The target is an HTH merR-type domain-containing protein from the Patescibacteria group, possibly just one domain of it.

Target (residues cited without a prefix): MADLKKKIRLDELPDLLTVREVAEILRVSPLTIKRWGKRGKLPAIRINSRGDRRYKKEAVLWLLGIQEKE

Starting antibody Fv (heavy chain H:, light chain L:, each numbered sequentially): VH: EVQLVESGPALVKPTQTLTLTCSFSGFSPSAKNIMISWIRQPPGKALEWLALIAVFNDKEYITYSSSLKTRLTISKDTSKSQVVLTMTNMDPVDTATYYCARLPKFISAKSFGLDLWGRGTLVTVSS VL: QPVLTQPPSASGTPGQRVTISCSGSSSLFGSNGLSWYQQVPGTAPKLLIYGNSNRPSGVPDRFSGSKSATSASLAISGLQSEDEADYYCAASDSSNPWTRVFGGGTKLTVL

Predicted structure:
């Protein structure tokens, strides 16, 4: 009943995600996401002169699916 | 030994809400991650993808067919090995066999196939 | 709306090689997630090919898949009478690799 934050509607998300949105989807810290960007694991797109980061939803979902191991 | 089984009513009247259950068994009790799609097929017609739910640990990731998203709700029953699909405002054109299918764990980016299907359940919407 | 197009029918005689095509927009073919399904009438679909060209366990090697920028093919060599079925290609939208878009299906008749 109080678990609505545990549901993510992927079809309602924009094609470009903020660091906060990615952190919520992947359940990793923003610091980890920035490190992944530096290593090329999850490339960041800079959208303004301040260096604000965006991430392609497609790339995030591919990464999320590959992390699953049995 | 791993199985998916669809269940629900065989007959629904127009305007009613359809509730379908996908029960899965033979999965490891320690496995907390599943990805289940619903697909339908009107008699003699093509497959149509409806929705997907992925559950990784205790977080649900949901996506719907764009054409049907206002009518669909997918969820996992937290107490059972079941996924539930509801579809509101049924119409005779929604008569179809409804399947649930597994999207398996990702060994690599090329592992996006529906590798396990239930036998399907026919739902007839009579006018 | 992204669409995958398949010929509605195909045919061959036992022992022949048959190909079934699947074409679509680059948004459906820009990733590596194309799959093929066999559906014998009255049964559920069965996965034949995933990841463009991989066969799951139990699928004979006479089934093969390939993909280019805007098209894909399922090839069946050594055609057998039990191959008479409907065949569907499927891909994902480039914005969400977890979705599926199915082709319209191809009815294969073995003469």
């Amino acid at each position: 009943m109080a678990d609505l934050k545990k549901k993510i509607r992927l079809d309602e998300l924009p094609d470009l995600l903020t660091v906060r949105e990615v952190a919520e989807i992947l359940r990793v810290s923003p610091l980890t996401i920035k490190r992944w960007g530096k290593r090329g694991k999850l490339p960041a797109i800079r959208i303004n002169s301040r260096g604000d980061r965006r991430y392609k939803k497609e790339a995030v979902l591919w990464l999320l699916g590959i992390q699953e191991k049995e | 030994e791993v199985q998916l089984v669809e269940s629900g009513p065989a007959l629904v009247k127009p305007t009613q809400t359809l509730t379908l259950t996908c029960s899965f068994s033979g999965f490891s009790p320690s496995a907390k991650n599943i990805m289940i799609s619903w697909i339908r097929q009107p008699p003699g017609k093509a497959l149509e993808w409806l929705a997907l739910i992925a559950v990784f640990n205790d977080k649900e990731y949901i996506t719907y067919s764009s054409s049907l998203k206002t009518r669909l709700t997918i969820s996992k029953d937290t107490s059972k090995s079941q996924v539930v699909l509801t579809m509101t405002n049924m119409d005779p054109v929604d008569t179809a066999t409804y399947y649930c299918a597994r999207l398996p764990k990702f060994i690599s980016a090329k592992s996006f196939g529906l590798d396990l299907w239930g036998r399907g359940t026919l739902v007839t919407v009579s006018s | 709306q992204p669409v995958l197009t398949q010929p509605p029918s195909a045919s061959g005689t036992p022992g022949q090689r048959v190909t079934i095509s699947c074409s679509g927009s680059s948004s459906l073919f820009g990733s590596n997630g194309l799959s093929w399904y066999q559906q014998v009438p009255g049964t559920a679909p069965k996965l034949l090919i995933y990841g463009n060209s991989n066969r799951p366990s139990g699928v004979p090697d006479r089934f093969s898949g390939s993909k280019s920028a805007t098209s894909a093919s399922l090839a069946i060599s050594g055609l057998q009478s039990e191959d008479e079925a409907d065949y569907y290609c499927a891909a994902s939208d480039s914005s969400n690799p977890w979705t599926r878009v199915f082709g319209g299906g191809t009815k294969l008749t073995v003469l």

All structures and effects on binding here are computed predictions, not measurements.

The first mutant is H:K59->R + H:K110->R. H:K59, in CDR-H2, lies against K6, I8 and R27 and hydrogen-bonds to the E24 backbone, while H:K110, in CDR-H3, has no stable contact. The pair is predicted to improve binding and becomes the parent. H:R59 keeps the same contacts, including the like charge near R27, and H:R110 only grazes W62, so the source of the gain is unclear.

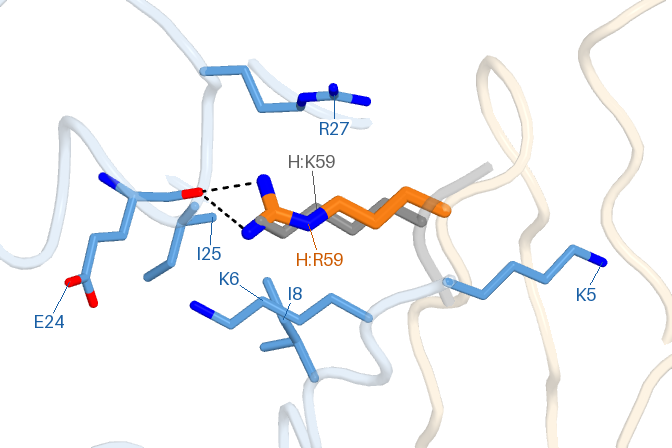
H:K59->R beside K6, I8, E24 and R27, with the old side chain gray, the new one orange and target residues blue. Dashes in these pictures mark polar contacts in a single prediction; only those that persist from model to model count as bonds in the text.

L:D93->E lengthens an acidic CDR-L3 side chain that has no lasting contact with the target. It ranks better and is carried forward. The glutamate makes no lasting contact either, leaving the improvement unexplained.

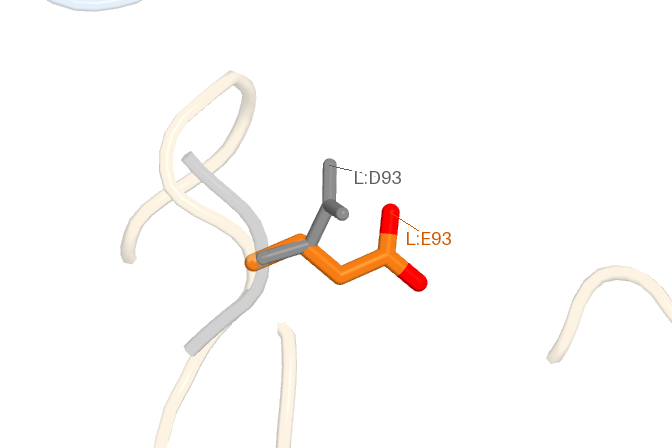
L:D93->E, with no target residue near enough to draw.

H:F112->Y + L:L34->I alters CDR-H3 and CDR-L1 residues that do not consistently reach the target in this parent. The pair is predicted to be neutral, and the parent stays. Neither replacement engages the target, and H:S111 loses a contact with W62 at no apparent cost.

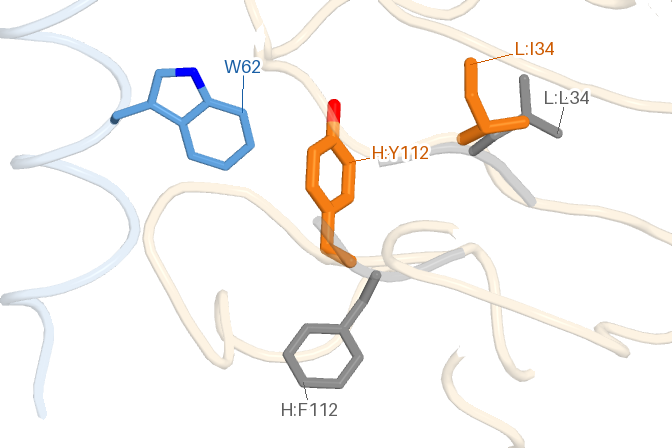
H:F112->Y + L:L34->I, shown with W62.

H:I107->E + H:F112->Y pairs the same tyrosine with a charge in place of a CDR-H3 isoleucine that brushes I66. The ranking is about level, so neither is kept. Both new residues lack stable contacts, suggesting that the touch on I66 matters little.

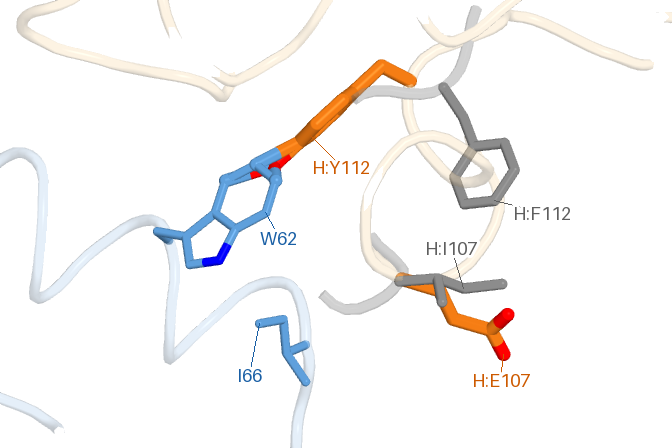
H:I107->E + H:F112->Y, shown with W62 and I66.

Next is H:R59->W + L:W98->Y. H:R59 contacts K5, K6, I8 and R27 and hydrogen-bonds to the K5 and E24 backbones. L:W98, in CDR-L3, rests on L10, L64 and G65 and bonds to the L61 backbone. This mutant is superior by the score and becomes the parent. H:W59 gives up the hydrogen bonds but covers the same side chains without a positive charge beside R27. L:Y98 contacts L10 and L61 and bonds to both the L61 and G65 backbones. Less repulsion, the added bond to G65, or both could account for the gain.

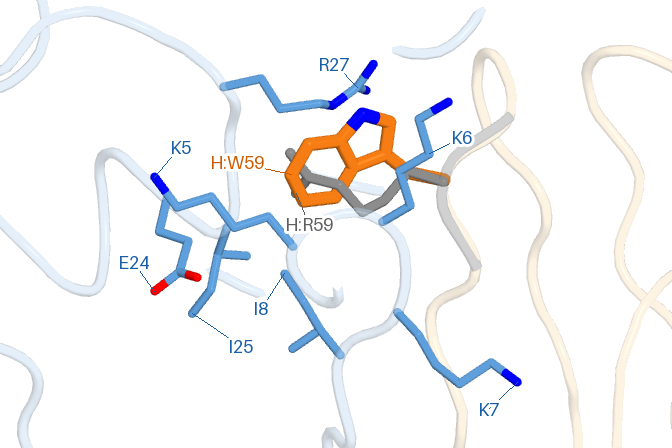
H:R59->W among K5, K6, I8, E24 and R27.

H:A109->D + L:Y98->I replaces that tyrosine, along with a CDR-H3 alanine that sits against W62. It is predicted to impair binding severely and is discarded. L:I98 retains only L10, having no hydroxyl for backbone bonds, and H:D109 hardly reaches W62. H:F106 and L:P97 also lose W62. Either mutation could be responsible.

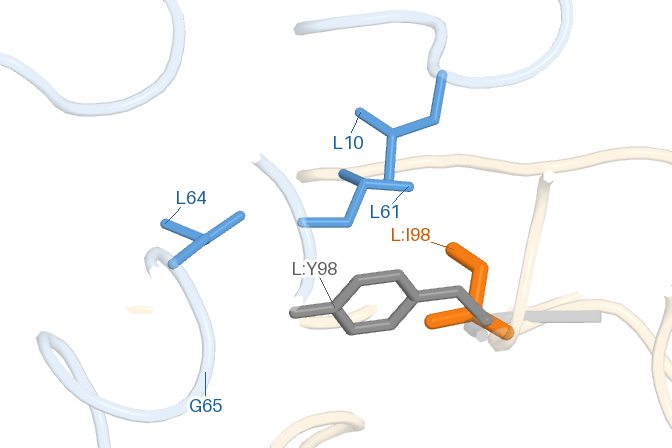
L:Y98->I with L10, L61, L64 and G65.

In H:D58->S + L:S95->P, both original residues are peripheral: H:D58 skims K6, and L:S95 skims K57, E58 and L61. The mutant ranks far worse. H:S58 gains backbone bonds with I8 and I25 and a contact with R27, but L:P95 is out of contact and L:N96 loses L61. The serine may shift CDR-H2, or the proline may distort CDR-L3; new hydrogen bonds do not guarantee a better design.

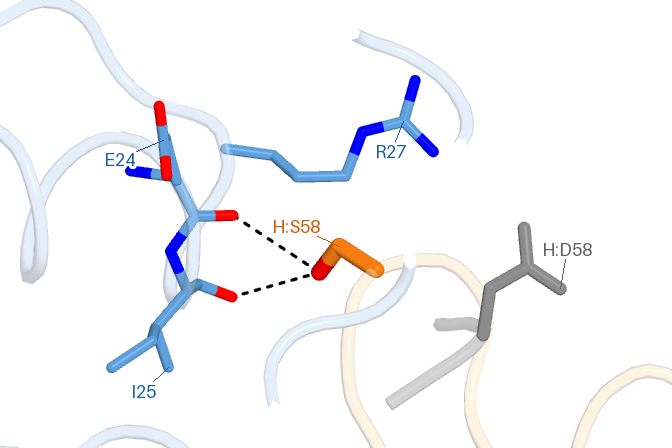
H:D58->S near E24, I25 and R27, with the old binder laid onto the new pose.

H:Y61->R + H:A109->D revisits the alanine next to W62 and changes a CDR-H2 tyrosine nestled among I8, L10, I25 and L64, hydrogen-bonded to R27 and the I25 backbone. The pair is predicted to be strongly deleterious. No reliable bound arrangement emerges. Burying arginine in this hydrophobic patch is probably costly, although H:D109, shared with an earlier poor mutant, may contribute.

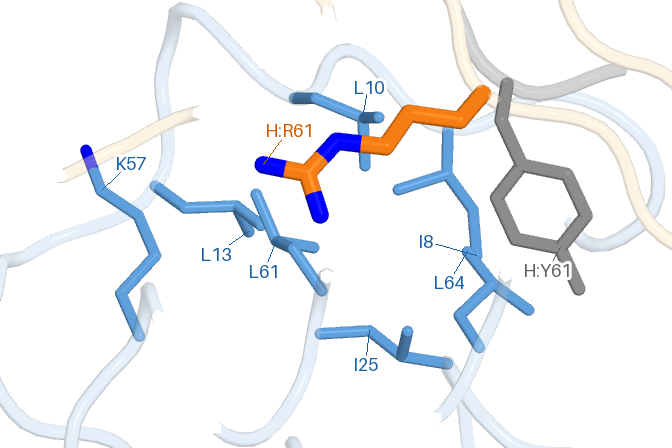
H:Y61->R near I8, L10, I25 and L64, with the mutant laid onto the parent's pose.

L:P97->K changes only the CDR-L3 proline lying against L61 and W62. It is far inferior by the score. The lysine hydrogen-bonds to the backbones of both, but L:Y98 loses its bond to L61 and H:F106 leaves W62 and G65. The compact, rigid proline likely both fits this helical surface and positions its neighbors.

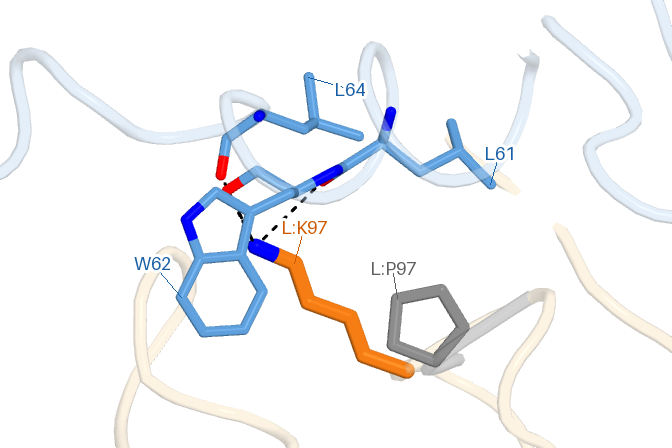
L:P97->K beside L61, W62 and L64.

H:A109->P + H:F112->L changes two residues that touch W62 in the current parent. The predicted effect is neutral, and the parent is retained. H:P109 only grazes W62 and H:L112 loses it, so these two contacts seem to have some slack.

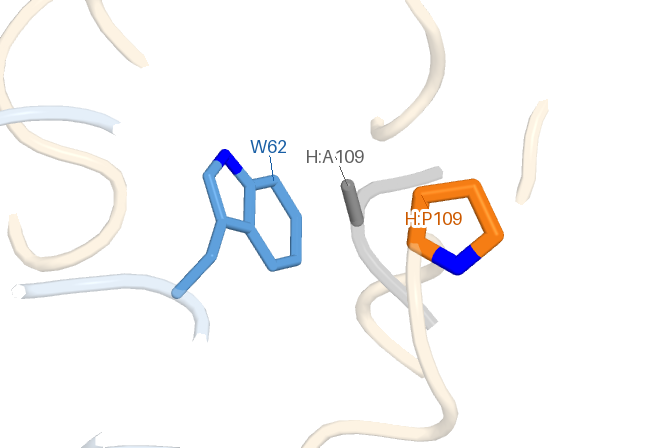
H:A109->P next to W62.

H:F106->V + L:S95->Y shrinks a CDR-H3 ring spanning W62, G65 and I66 and enlarges the serine near K57, E58 and L61. The mutant ranks worse. H:V106 keeps only faint contact with G65 and I66, while L:Y95 stays as peripheral as the serine. Lost hydrophobic coverage is the likelier cause, though it is not tested alone.

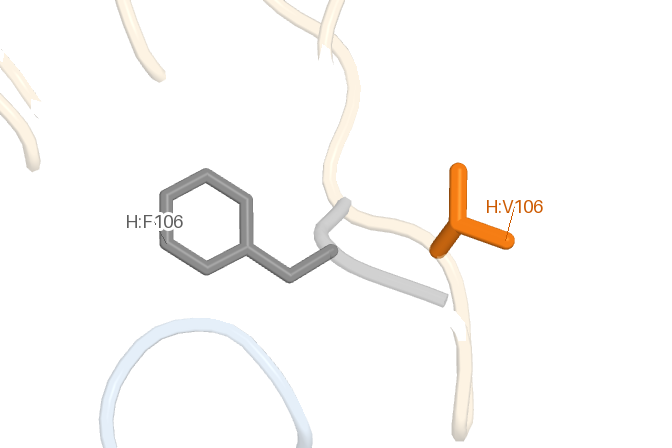
H:F106->V, with the old binder laid onto the new pose and no target residue near enough to draw.

H:F56->Y adds a hydroxyl to a CDR-H2 ring that contacts L64, G65 and E68. It is predicted to impair binding. The tyrosine bonds to the Q67 backbone and lies against Q67 and E68, leaving L64 and G65, while H:F106 and L:P97 lose W62. The polar group seems to draw the ring away from a better nonpolar fit.

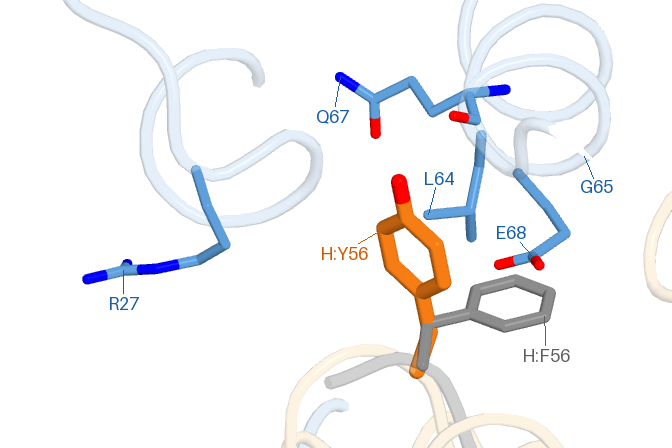
H:F56->Y with L64, G65, Q67 and E68.

H:R110->Y + H:F112->Y changes an arginine at the fringe of W62 and a phenylalanine resting on it. The mutant ranks about the same and is not adopted. H:Y110 remains marginal and H:Y112 makes no stable contact, again suggesting tolerant positions.

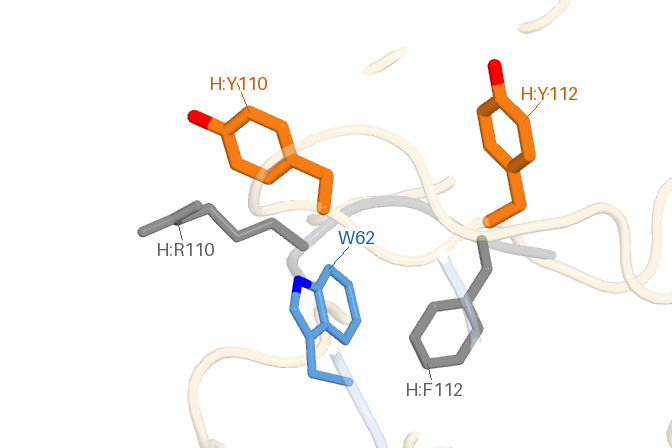
H:R110->Y + H:F112->Y, shown with W62.

H:F56->R + H:W59->D puts charges in place of the rings over L64, G65 and E68 and over K5, K6, I8 and R27. The pair is inferior by the score. H:R56 contacts L64 and Q67 and bonds to the L64 backbone. H:D59 forms a salt bridge with R27 and bonds to the K6 backbone, but loses I8. The polar gains apparently cannot repay the lost packing at one or both sites.

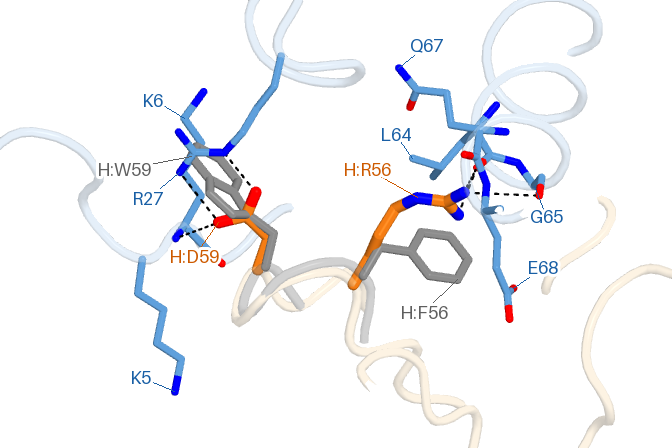
H:F56->R + H:W59->D with K5, K6, R27, L64, Q67 and E68.

H:A109->L + L:P97->W enlarges two small residues that meet W62, with the proline also touching L61. It ranks far worse. L:W97 lies on L61 and G65 and bonds to the L61 backbone, but neither new residue holds W62, and H:F106 loses it too. As with lysine, replacing the proline may disrupt the fit, though the leucine could share the blame.

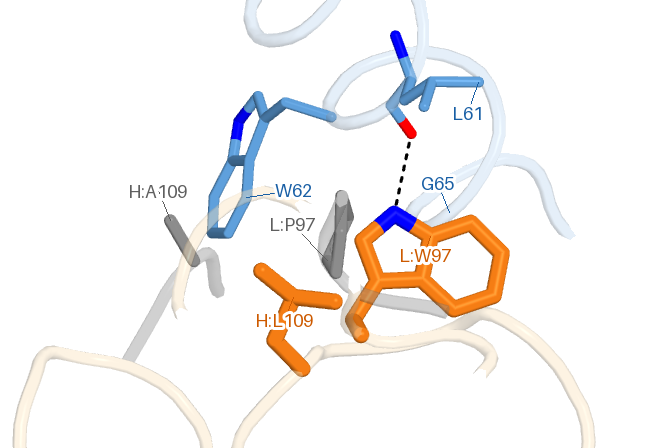
H:A109->L + L:P97->W with L61, W62 and G65.

H:D58->N + L:N32->E changes a CDR-H2 residue that brushes K6 and a CDR-L1 residue that brushes W62. The pair is predicted to be neutral and is not kept. H:N58 stays marginal, L:E32 settles against W62, and H:E60 gains a salt bridge with K5, but H:W59 loses K5. These peripheral changes may be minor or may cancel.

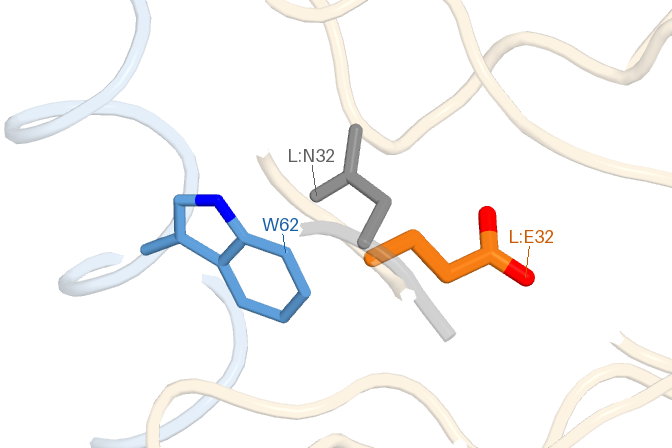
L:N32->E next to W62.

The best design carries H:K59->W (by way of arginine), H:K110->R, L:D93->E and L:W98->Y. It ranks far better than the start, and its interface is predicted with confidence.

Final sequence: VH: EVQLVESGPALVKPTQTLTLTCSFSGFSPSAKNIMISWIRQPPGKALEWLALIAVFNDWEYITYSSSLKTRLTISKDTSKSQVVLTMTNMDPVDTATYYCARLPKFISARSFGLDLWGRGTLVTVSS VL: QPVLTQPPSASGTPGQRVTISCSGSSSLFGSNGLSWYQQVPGTAPKLLIYGNSNRPSGVPDRFSGSKSATSASLAISGLQSEDEADYYCAASESSNPYTRVFGGGTKLTVL

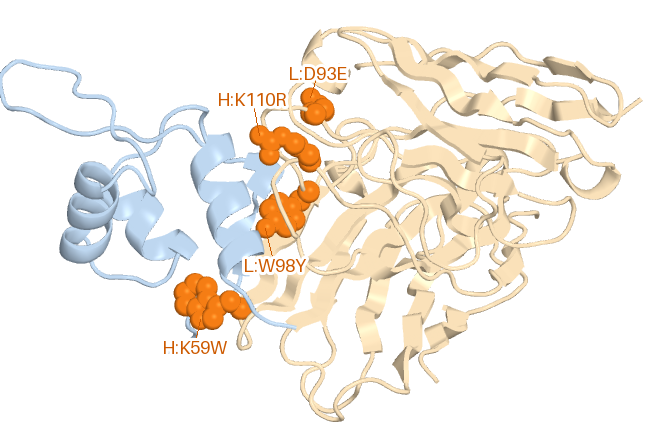
The final complex, with the target pale blue, the binder pale orange and side chains that differ from the start as orange spheres.

On this target, the predictions favor strand pairing flanked by well-fitted hydrophobic side chains. H:E60 and framework residue H:I62 form backbone hydrogen bonds with K6, I8 and L10, though neither is varied here. Beside them, the favored choices are tyrosine at H:61 for the I8, L10, I25 and L64 patch, and tryptophan at H:59 across I8 and the basic K5, K6 and R27. Along the helix from L61 to I66, they are phenylalanines at H:56 and H:106, proline at L:97, and tyrosine at L:98, which combines packing with backbone hydrogen bonds. Several of these preferences rest on paired mutations.

H:107, H:110 and H:112 appear tolerant, and a small, uncharged residue looks safest at H:109. The predictions argue against replacing L:P97, putting charge into the hydrophobic patch, or trading aromatic packing for new polar contacts, especially when several binder residues lose W62 together.